# Shaping a minibinder for the bleomycin resistance protein

A phenylalanine on a loop, with arginines nearby, marks this site on the bacterial bleomycin resistance protein, our target. Every structure and outcome here comes from computation and is untested by experiment.

Target: MDLTIDDANHAARVLRDQLPDSDLTHAEALEIVARQLGFPDWTTASAGLPSPVGMNAHVGMGAPVPVLRSFDEARAREFYVDYLHFSVEWEHRFEDAASPLYLRLRRDQFVLDLSEHHGDGTPGSTVWVPVSDVAALHEELRATGYGRINPGIDADSPGGPTLEVVDPFANTIRFCQAGG

Starting minibinder, 94 residues: MAKIDYKGSEIYIEEIDEDALTALSHPFIDGKGLSDEEVKELLEEKAEEFLPVILEYIEENGLNFELDESRIPKVAYRKGNNIDAFILMYFKRK

Predicted complex (target, then binder):
């Protein structure tokens, strides 16, 4: 059996689904999965589990997936899907429409999760994201017309020209054209 | 975590940990035609209006927090048919 880190993350999501009345965070679910696999904790398990990505066999870390705090589904979808043009890769509620929503969003190689679950994230988090063409992103966002939120490009940012957006939950995404 | 509906505005109060609490507010603003300076002034007024509401919740629930005056509230808005904005205020353990 080729159990991978992706499989462990999937098992953590299934565990949370099977315990709909729990306040179990994704991190806490991973700790449980790690123990079920015979590791003392997730840090140890993640070091010992193979990645499904065809990288060097030592430690195959993939791209990070930030988990950001969300308080409202409609505002989240308007900002991330309609404005930033993310696709919903995966979504989950445990029991009904009143249960907290968990979204996995993707655009290109950028994956992020939005969680309405208490404890999965802190309001006002910041994520730094490399992009190949920040000017093209800037023009795309202007063309979408998301009201007053037409951020400019800060050419003086460390690491390169940066475009910063702020979501309805005070989370910040800094899109930086590294080396540009 | 609590949600307060206050005169059409939504205030989300969340204990981050034993030492920190945040309040994220979405003020109700019927302000078609406002300038950027007018919106900013109005958001400052809304923050002042919401602060006692948040503090009353904190006291009524036995939470030992006070406004963290070392941290400036985070504010952003967009103008469309209405003003869509948030105000994030920070609280620390007393």
């Amino acid at each position: 059996m080729d159990l991978t880190i992706d499989d462990a993350n999937h098992a953590a999501r299934v565990l949370r689904d099977q315990l709909p009345d729990s306040d179990l965070t994704h991190a806490e679910a991973l700790e449980i999965v790690a123990r079920q696999l015979g590791f003392p904790d997730w840090t140890t398990a993640s070091a010992g589990l193979p990645s499904p990505v065809g990288m060097n066999a030592h430690v195959g870390m993939g791209a990070p997936v930030p988990v950001l705090r969300s308080f409202d589904e409609a505002r989240a979808r308007e900002f991330y899907v309609d404005y930033l043009h993310f696709s919903v890769e995966w979504e989950h509620r445990f029991e009904d429409a009143a249960s907290p929503l968990y979204l996995r969003l993707r655009r290109d190689q950028f994956v992020l999760d939005l969680s309405e679950h208490h404890g999965d994230g802190t309001p006002g988090s910041t994520v730094w994201v490399p992009v190949s063409d920040v000017a093209a992103l800037h023009e795309e966002l202007r063309a979408t017309g998301y009201g007053r939120i037409n951020p400019g490009i800060d050419a003086d940012s460390p690491g390169g020209p940066t475009l910063e957006v702020v979501d309805p939950f005070a989370n910040t995404i800094r899109f930086c054209q590294a080396g540009g | 975590m609590a949600k307060i509906d206050y005169k059409g505005s939504e205030i989300y109060i969340e204990e981050i940990d034993e030492d920190a609490l945040t309040a994220l507010s979405h003020p109700f603003i019927d302000g078609k035609g406002l300038s950027d300076e007018e919106v900013k002034e109005l958001l400052e007024e809304k923050a002042e209006e919401f602060l006692p509401v948040i503090l009353e919740y904190i006291e009524e629930n036995g939470l030992n927090f006070e406004l963290d005056e070392s941290r400036i509230p985070k504010v952003a808005y967009r103008k469309g048919n209405n003003i869509d904005a948030f105000i994030l205020m920070y609280f620390k353990r007393k």

That phenylalanine is the target's Phe71. Mutations are always in the binder, and each mutant is compared with the template, the best design so far.

## Asparagine in place of Phe86

Phe86, on a strand, rests against the target's Val166, Pro168 and Ala170. Is the mutant predicted to outbind the template?

Prediction: No, it underperforms badly, with no reliable placement. This template probably depends on the ring's nonpolar contact.

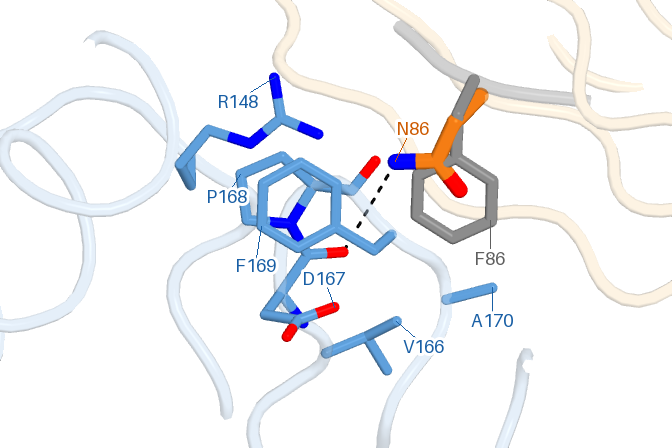
Asparagine (orange) in place of Phe86 (gray), with the target's Val166, Pro168 and Ala170 (blue). Throughout, dashed lines are the polar contacts of just the one model drawn; only those that persist from model to model count as bonds in the text.

## Lysine in place of Met1, glutamate in place of Lys79

Met1 grazes the target's Arg69, Phe71 and His118; Lys79 lies against its Arg148. Does the modelled grip hold?

Prediction: No, it weakens greatly, and the pose is uncertain. Either charge change could be responsible.

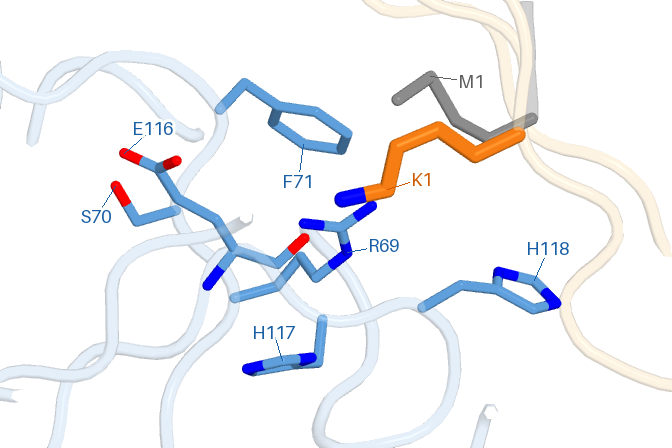
Lysine in place of Met1, overlaid on the earlier pose, with the target's Arg69, Phe71 and His118.

## Tyrosine in place of His26, glutamate in place of Lys40

Strand residue His26 touches the target's Arg75 and hydrogen-bonds to its Pro168 backbone. Lys40, on a helix, has no lasting contact. Are these mutations likely to hurt?

Prediction: No, they should help, and this becomes the template. Tyr26 keeps both interactions and Glu40 adds none, so the contacts leave the gain unexplained.

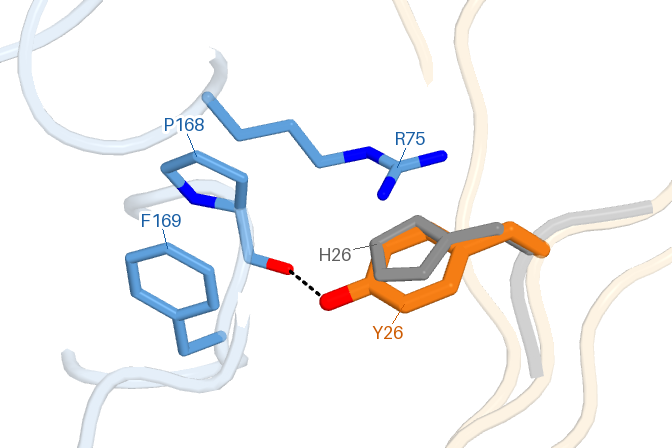
Tyrosine in place of His26, with the target's Arg75 and Pro168.

## Alanine in place of Glu14

Glu14, on a strand, forms a salt bridge with the target's Arg69 and a hydrogen bond with its His118. How does alanine look?

Prediction: Very poor; binding deteriorates and no dependable pose emerges. A methyl group can supply neither interaction, which probably explains the loss.

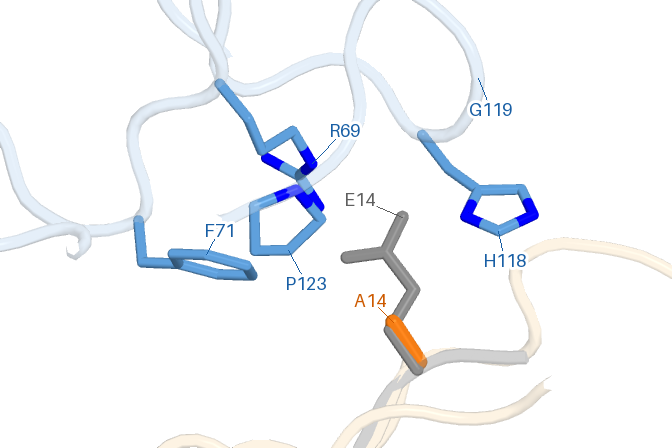
Alanine in place of Glu14, overlaid on the earlier pose, with the target's Arg69 and His118.

## Glutamine in place of Glu14, proline in place of Ala76

Besides Glu14, this alters Ala76, a strand residue touching the target's Val166. How does predicted affinity compare?

Prediction: It falls far short, without a settled pose. Glutamine lacks the charge and proline can distort strands; either might suffice.

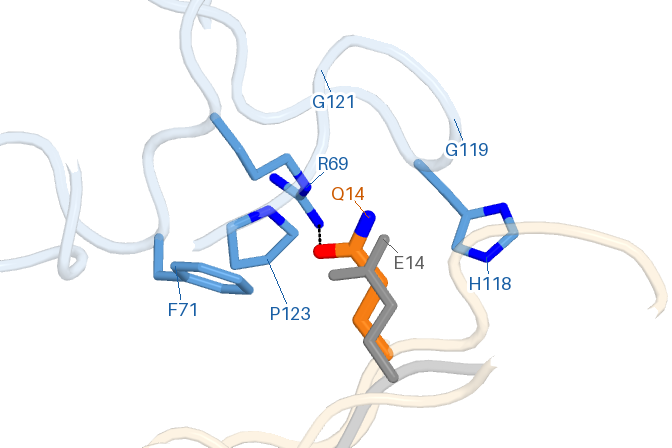
Glutamine in place of Glu14, with the target's Arg69 and His118.

## Tyrosine in place of Gly80, isoleucine in place of Leu88

Loop residue Gly80 skims the target's Gly147; strand residue Leu88 meets its Pro123 and Ala170. Should this mutant outperform the template?

Prediction: No, it does much worse and cannot be placed reliably. Tyrosine's bulk or isoleucine's branching may fit poorly.

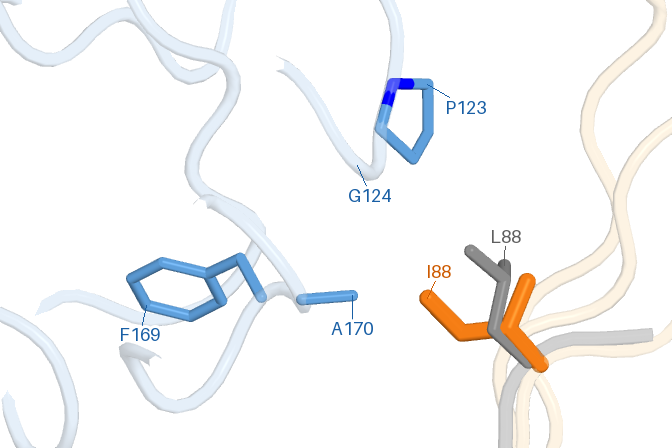
Isoleucine in place of Leu88, overlaid on the earlier pose, with the target's Pro123 and Ala170.

## Leucine in place of Ile16, glutamine in place of Leu88

Ile16 touches the target's Thr122 and, like Leu88, its Pro123. Is the mutant expected to hold on as well?

Prediction: No, far less well, and its position is unresolved. Polar glutamine may suit this nonpolar patch badly, though Leu16 could contribute.

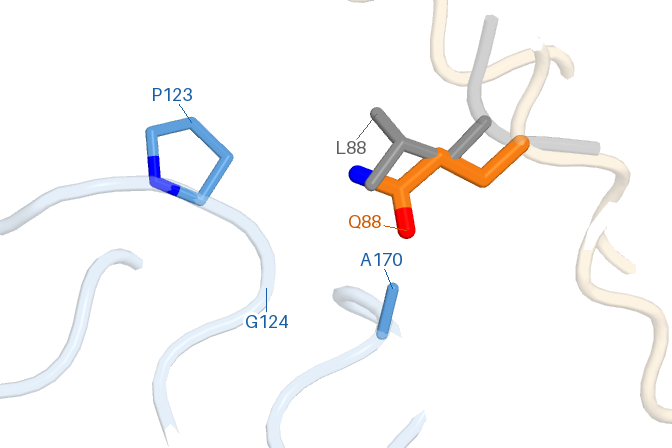
Glutamine in place of Leu88, with the target's Pro123 and Ala170.

## Aspartate in place of Glu10, glutamate in place of Arg78

Glu10 pairs with the target's Arg75. The binder's Arg78 pairs with the target's Glu78 and lies against Tyr146 and Ile149. Is harm likely?

Prediction: Yes, severe harm, with no trustworthy pose. Shortening one side chain and reversing the other's charge could break both salt bridges.

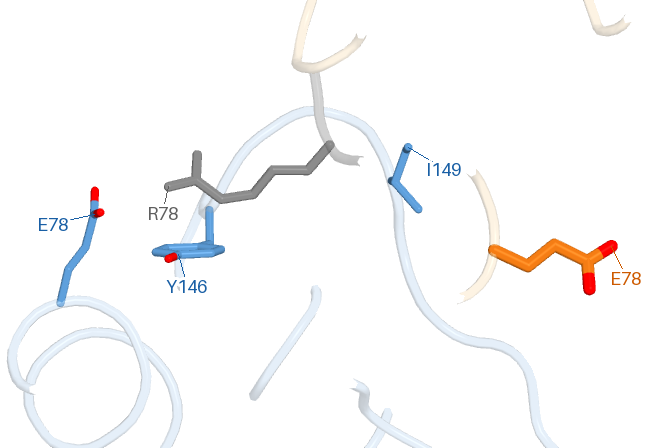
Glutamate in place of Arg78, overlaid on the earlier pose, with the target's Glu78, Tyr146 and Ile149.

## Leucine in place of Glu10, isoleucine in place of Glu15

Glu10 bridges to the target's Arg75, while Glu15 only brushes its His118. What is the outlook?

Prediction: Poor; binding drops sharply and the placement is unsure. The lost salt bridge is a plausible cause, though neither mutation is isolated.

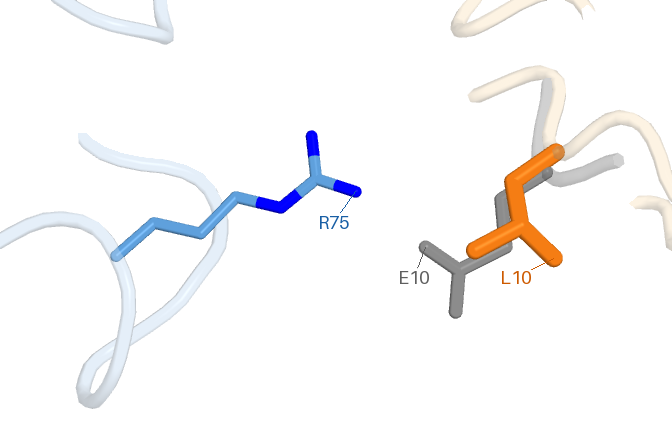
Leucine in place of Glu10, with the target's Arg75.

## Phenylalanine in place of Leu24

Strand residue Leu24 nestles against the target's Phe71 and Phe169. Where does this mutant's computed affinity stand?

Prediction: Far below the template's. The ring also reaches the target's Ala170, but Ile16 loses Thr122 and Ala76 loses Val166. The extra bulk probably displaces other parts of the interface.

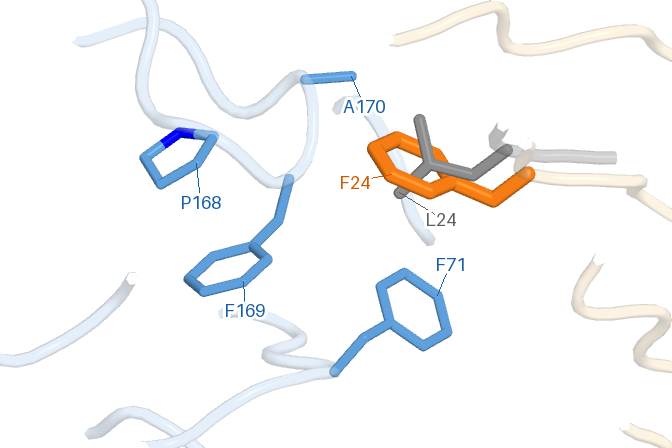
Phenylalanine in place of Leu24, with the target's Phe71, Phe169 and Ala170.

## Glutamate in place of Tyr77

Tyr77, on a strand, makes only glancing contact with the target's Ile149. Does glutamate do better?

Prediction: No, it underperforms. Glu77 touches the target's Gly147, but the binder's Arg78 loses Ile149, suggesting a disturbed local fit.

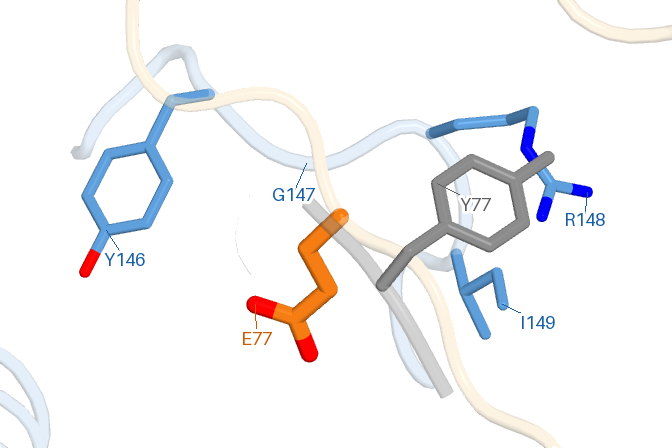
Glutamate in place of Tyr77, old binder overlaid on the new pose, with the target's Gly147 and Ile149.

## Threonine in place of Arg78

Arg78 reaches from its strand to the target's Glu78, Tyr146 and Ile149. Does the predicted hold survive?

Prediction: No, it is much weaker, with no clear pose. Threonine probably lacks both the reach and the charge.

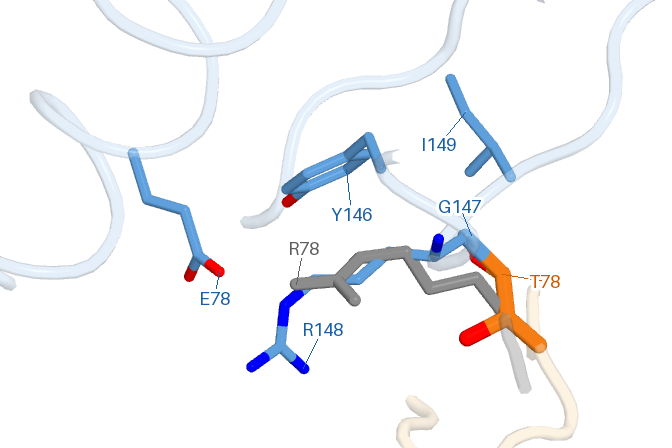
Threonine in place of Arg78, with the target's Glu78, Tyr146 and Ile149.

## Methionine in place of Arg78

Methionine is long but uncharged, whereas Arg78 pairs with the target's Glu78. Is the swap likely to hurt?

Prediction: Yes, though less than threonine. Met78 lies along the target's Gly147, Arg148 and Ile149, and the binder's Asp84 gains a salt bridge with Arg148. These contacts seem to compensate only partly.

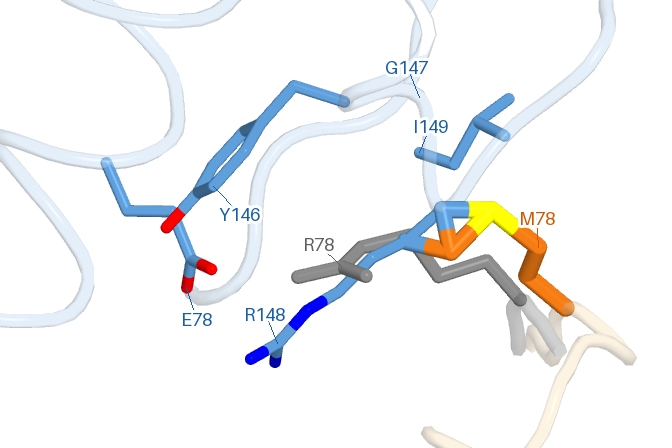
Methionine in place of Arg78, with the target's Glu78, Gly147, Arg148 and Ile149.

## Valine in place of Met1, aspartate in place of Arg78

In this template Met1 leans on the target's Phe71, and Arg78 bridges to its Glu78. How does the pair look?

Prediction: Very poor, with no credible pose. Aspartate may repel the target's Glu78; valine's share is unknown.

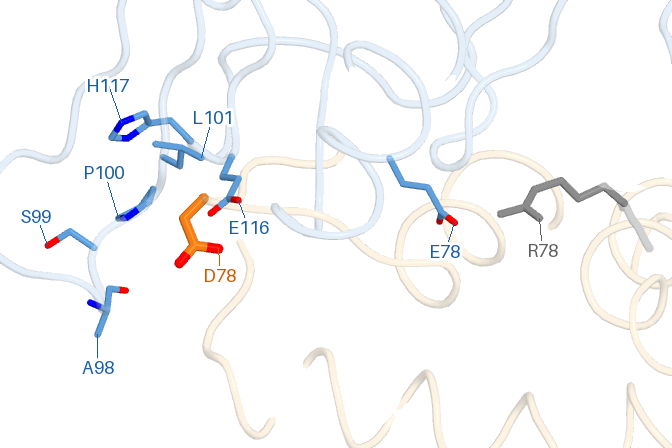
Aspartate in place of Arg78, overlaid on the earlier pose, with the target's Glu78, Pro100 and Leu101.

## Serine in place of Arg78

A small hydroxyl side chain now replaces the partner of the target's Glu78. How does modelled affinity compare?

Prediction: It falls far short, and the pose is doubtful. As with threonine, length and charge both go, and both probably matter.

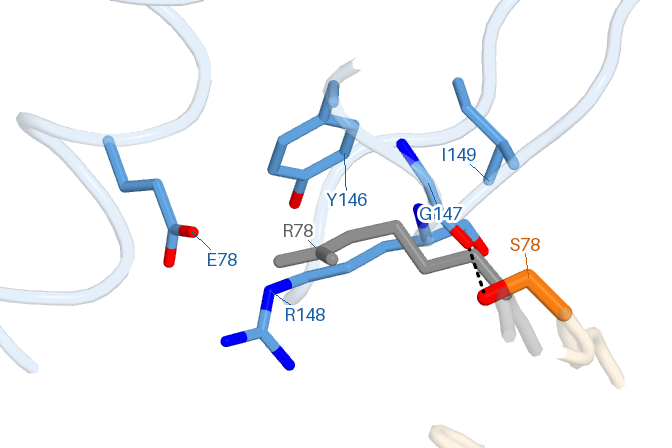
Serine in place of Arg78, with the target's Glu78, Tyr146 and Ile149.

## Lysine in place of Pro73

Pro73, on a strand, has no consistent target contact. Is the mutant predicted to outbind the template?

Prediction: Yes, and it becomes the template. The pose shifts, and Lys73 takes over from Lys74 the hydrogen bonds to the target's Thr172 and Ala170 backbone. Tyr26 now rests on the target's Pro168, while helix residues Asp36 and Val39 reach its Ile149. This reseating probably explains the gain.

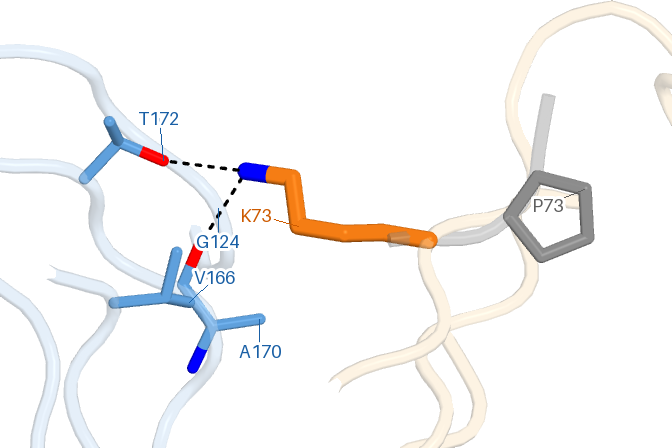
Lysine in place of Pro73, old binder overlaid on the new pose, with the target's Ala170 and Thr172.

## Valine in place of Tyr12, asparagine in place of Phe86

Strand residue Tyr12 now just grazes the target's Phe71 and Arg75; Phe86 covers its Val166, Asp167 and Pro168. Is the hold expected to last?

Prediction: Yes, it even improves, and both mutations are kept. Val12 sits against Phe71, and Asn86 hydrogen-bonds to the Asp167 backbone while touching Pro168. The binder's Asp84 no longer lies near the like-charged Glu78. Asparagine fared badly here earlier, so the shifted pose or Val12 may be what accommodates it.

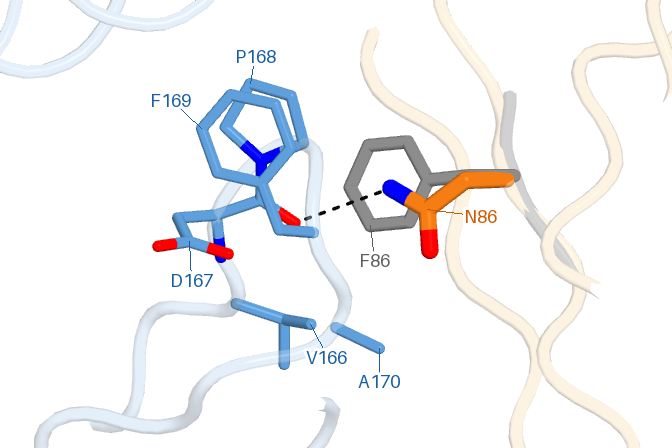
Asparagine in place of Phe86, with the target's Val166, Asp167 and Pro168.

## What the target wants

This last mutant is the best overall, carrying Val12, Tyr26, Glu40, Lys73 and Asn86. It is predicted to bind far better than the start, with a confidently modelled interface.

Final design: MAKIDYKGSEIVIEEIDEDALTALSYPFIDGKGLSDEEVEELLEEKAEEFLPVILEYIEENGLNFELDESRIKKVAYRKGNNIDANILMYFKRK

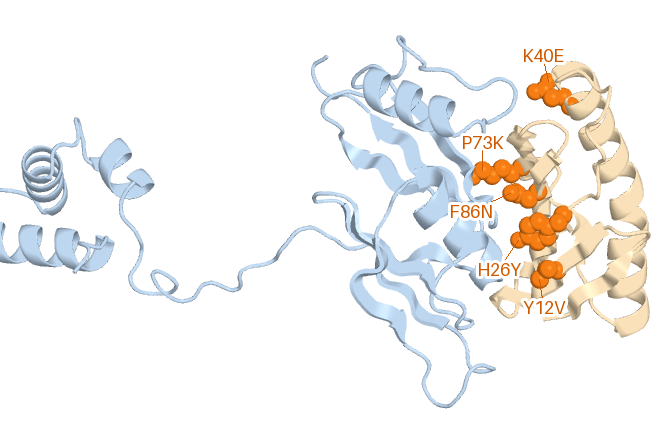
The final complex, target pale blue and binder pale orange, with mutated side chains as orange spheres.

The predictions favor glutamates at binder positions 14 and, less certainly, 10, facing the target's Arg69 and Arg75. They favor moderately sized nonpolar residues, Val12 and Leu24, against Phe71, and retain Ile16 and Leu88 against Pro123. Tyr26, Lys73 and Asn86 supply hydrogen bonds to the target's backbone from Asp167 to Ala170, though the individual worth of Tyr26 and Asn86 is unresolved.

In the final pose, Tyr77 lies among the target's Phe79, Tyr83, Tyr146 and Val166. Arg78 beats every replacement tried, although it now touches Ile149 and hydrogen-bonds backbone to backbone with Gly147, without its earlier salt bridge.

The predictions argue against alanine at 14, phenylalanine at 24, glutamate at 77, and short or acidic residues at 78. Position 86 shows that such preferences can change with the rest of the binder.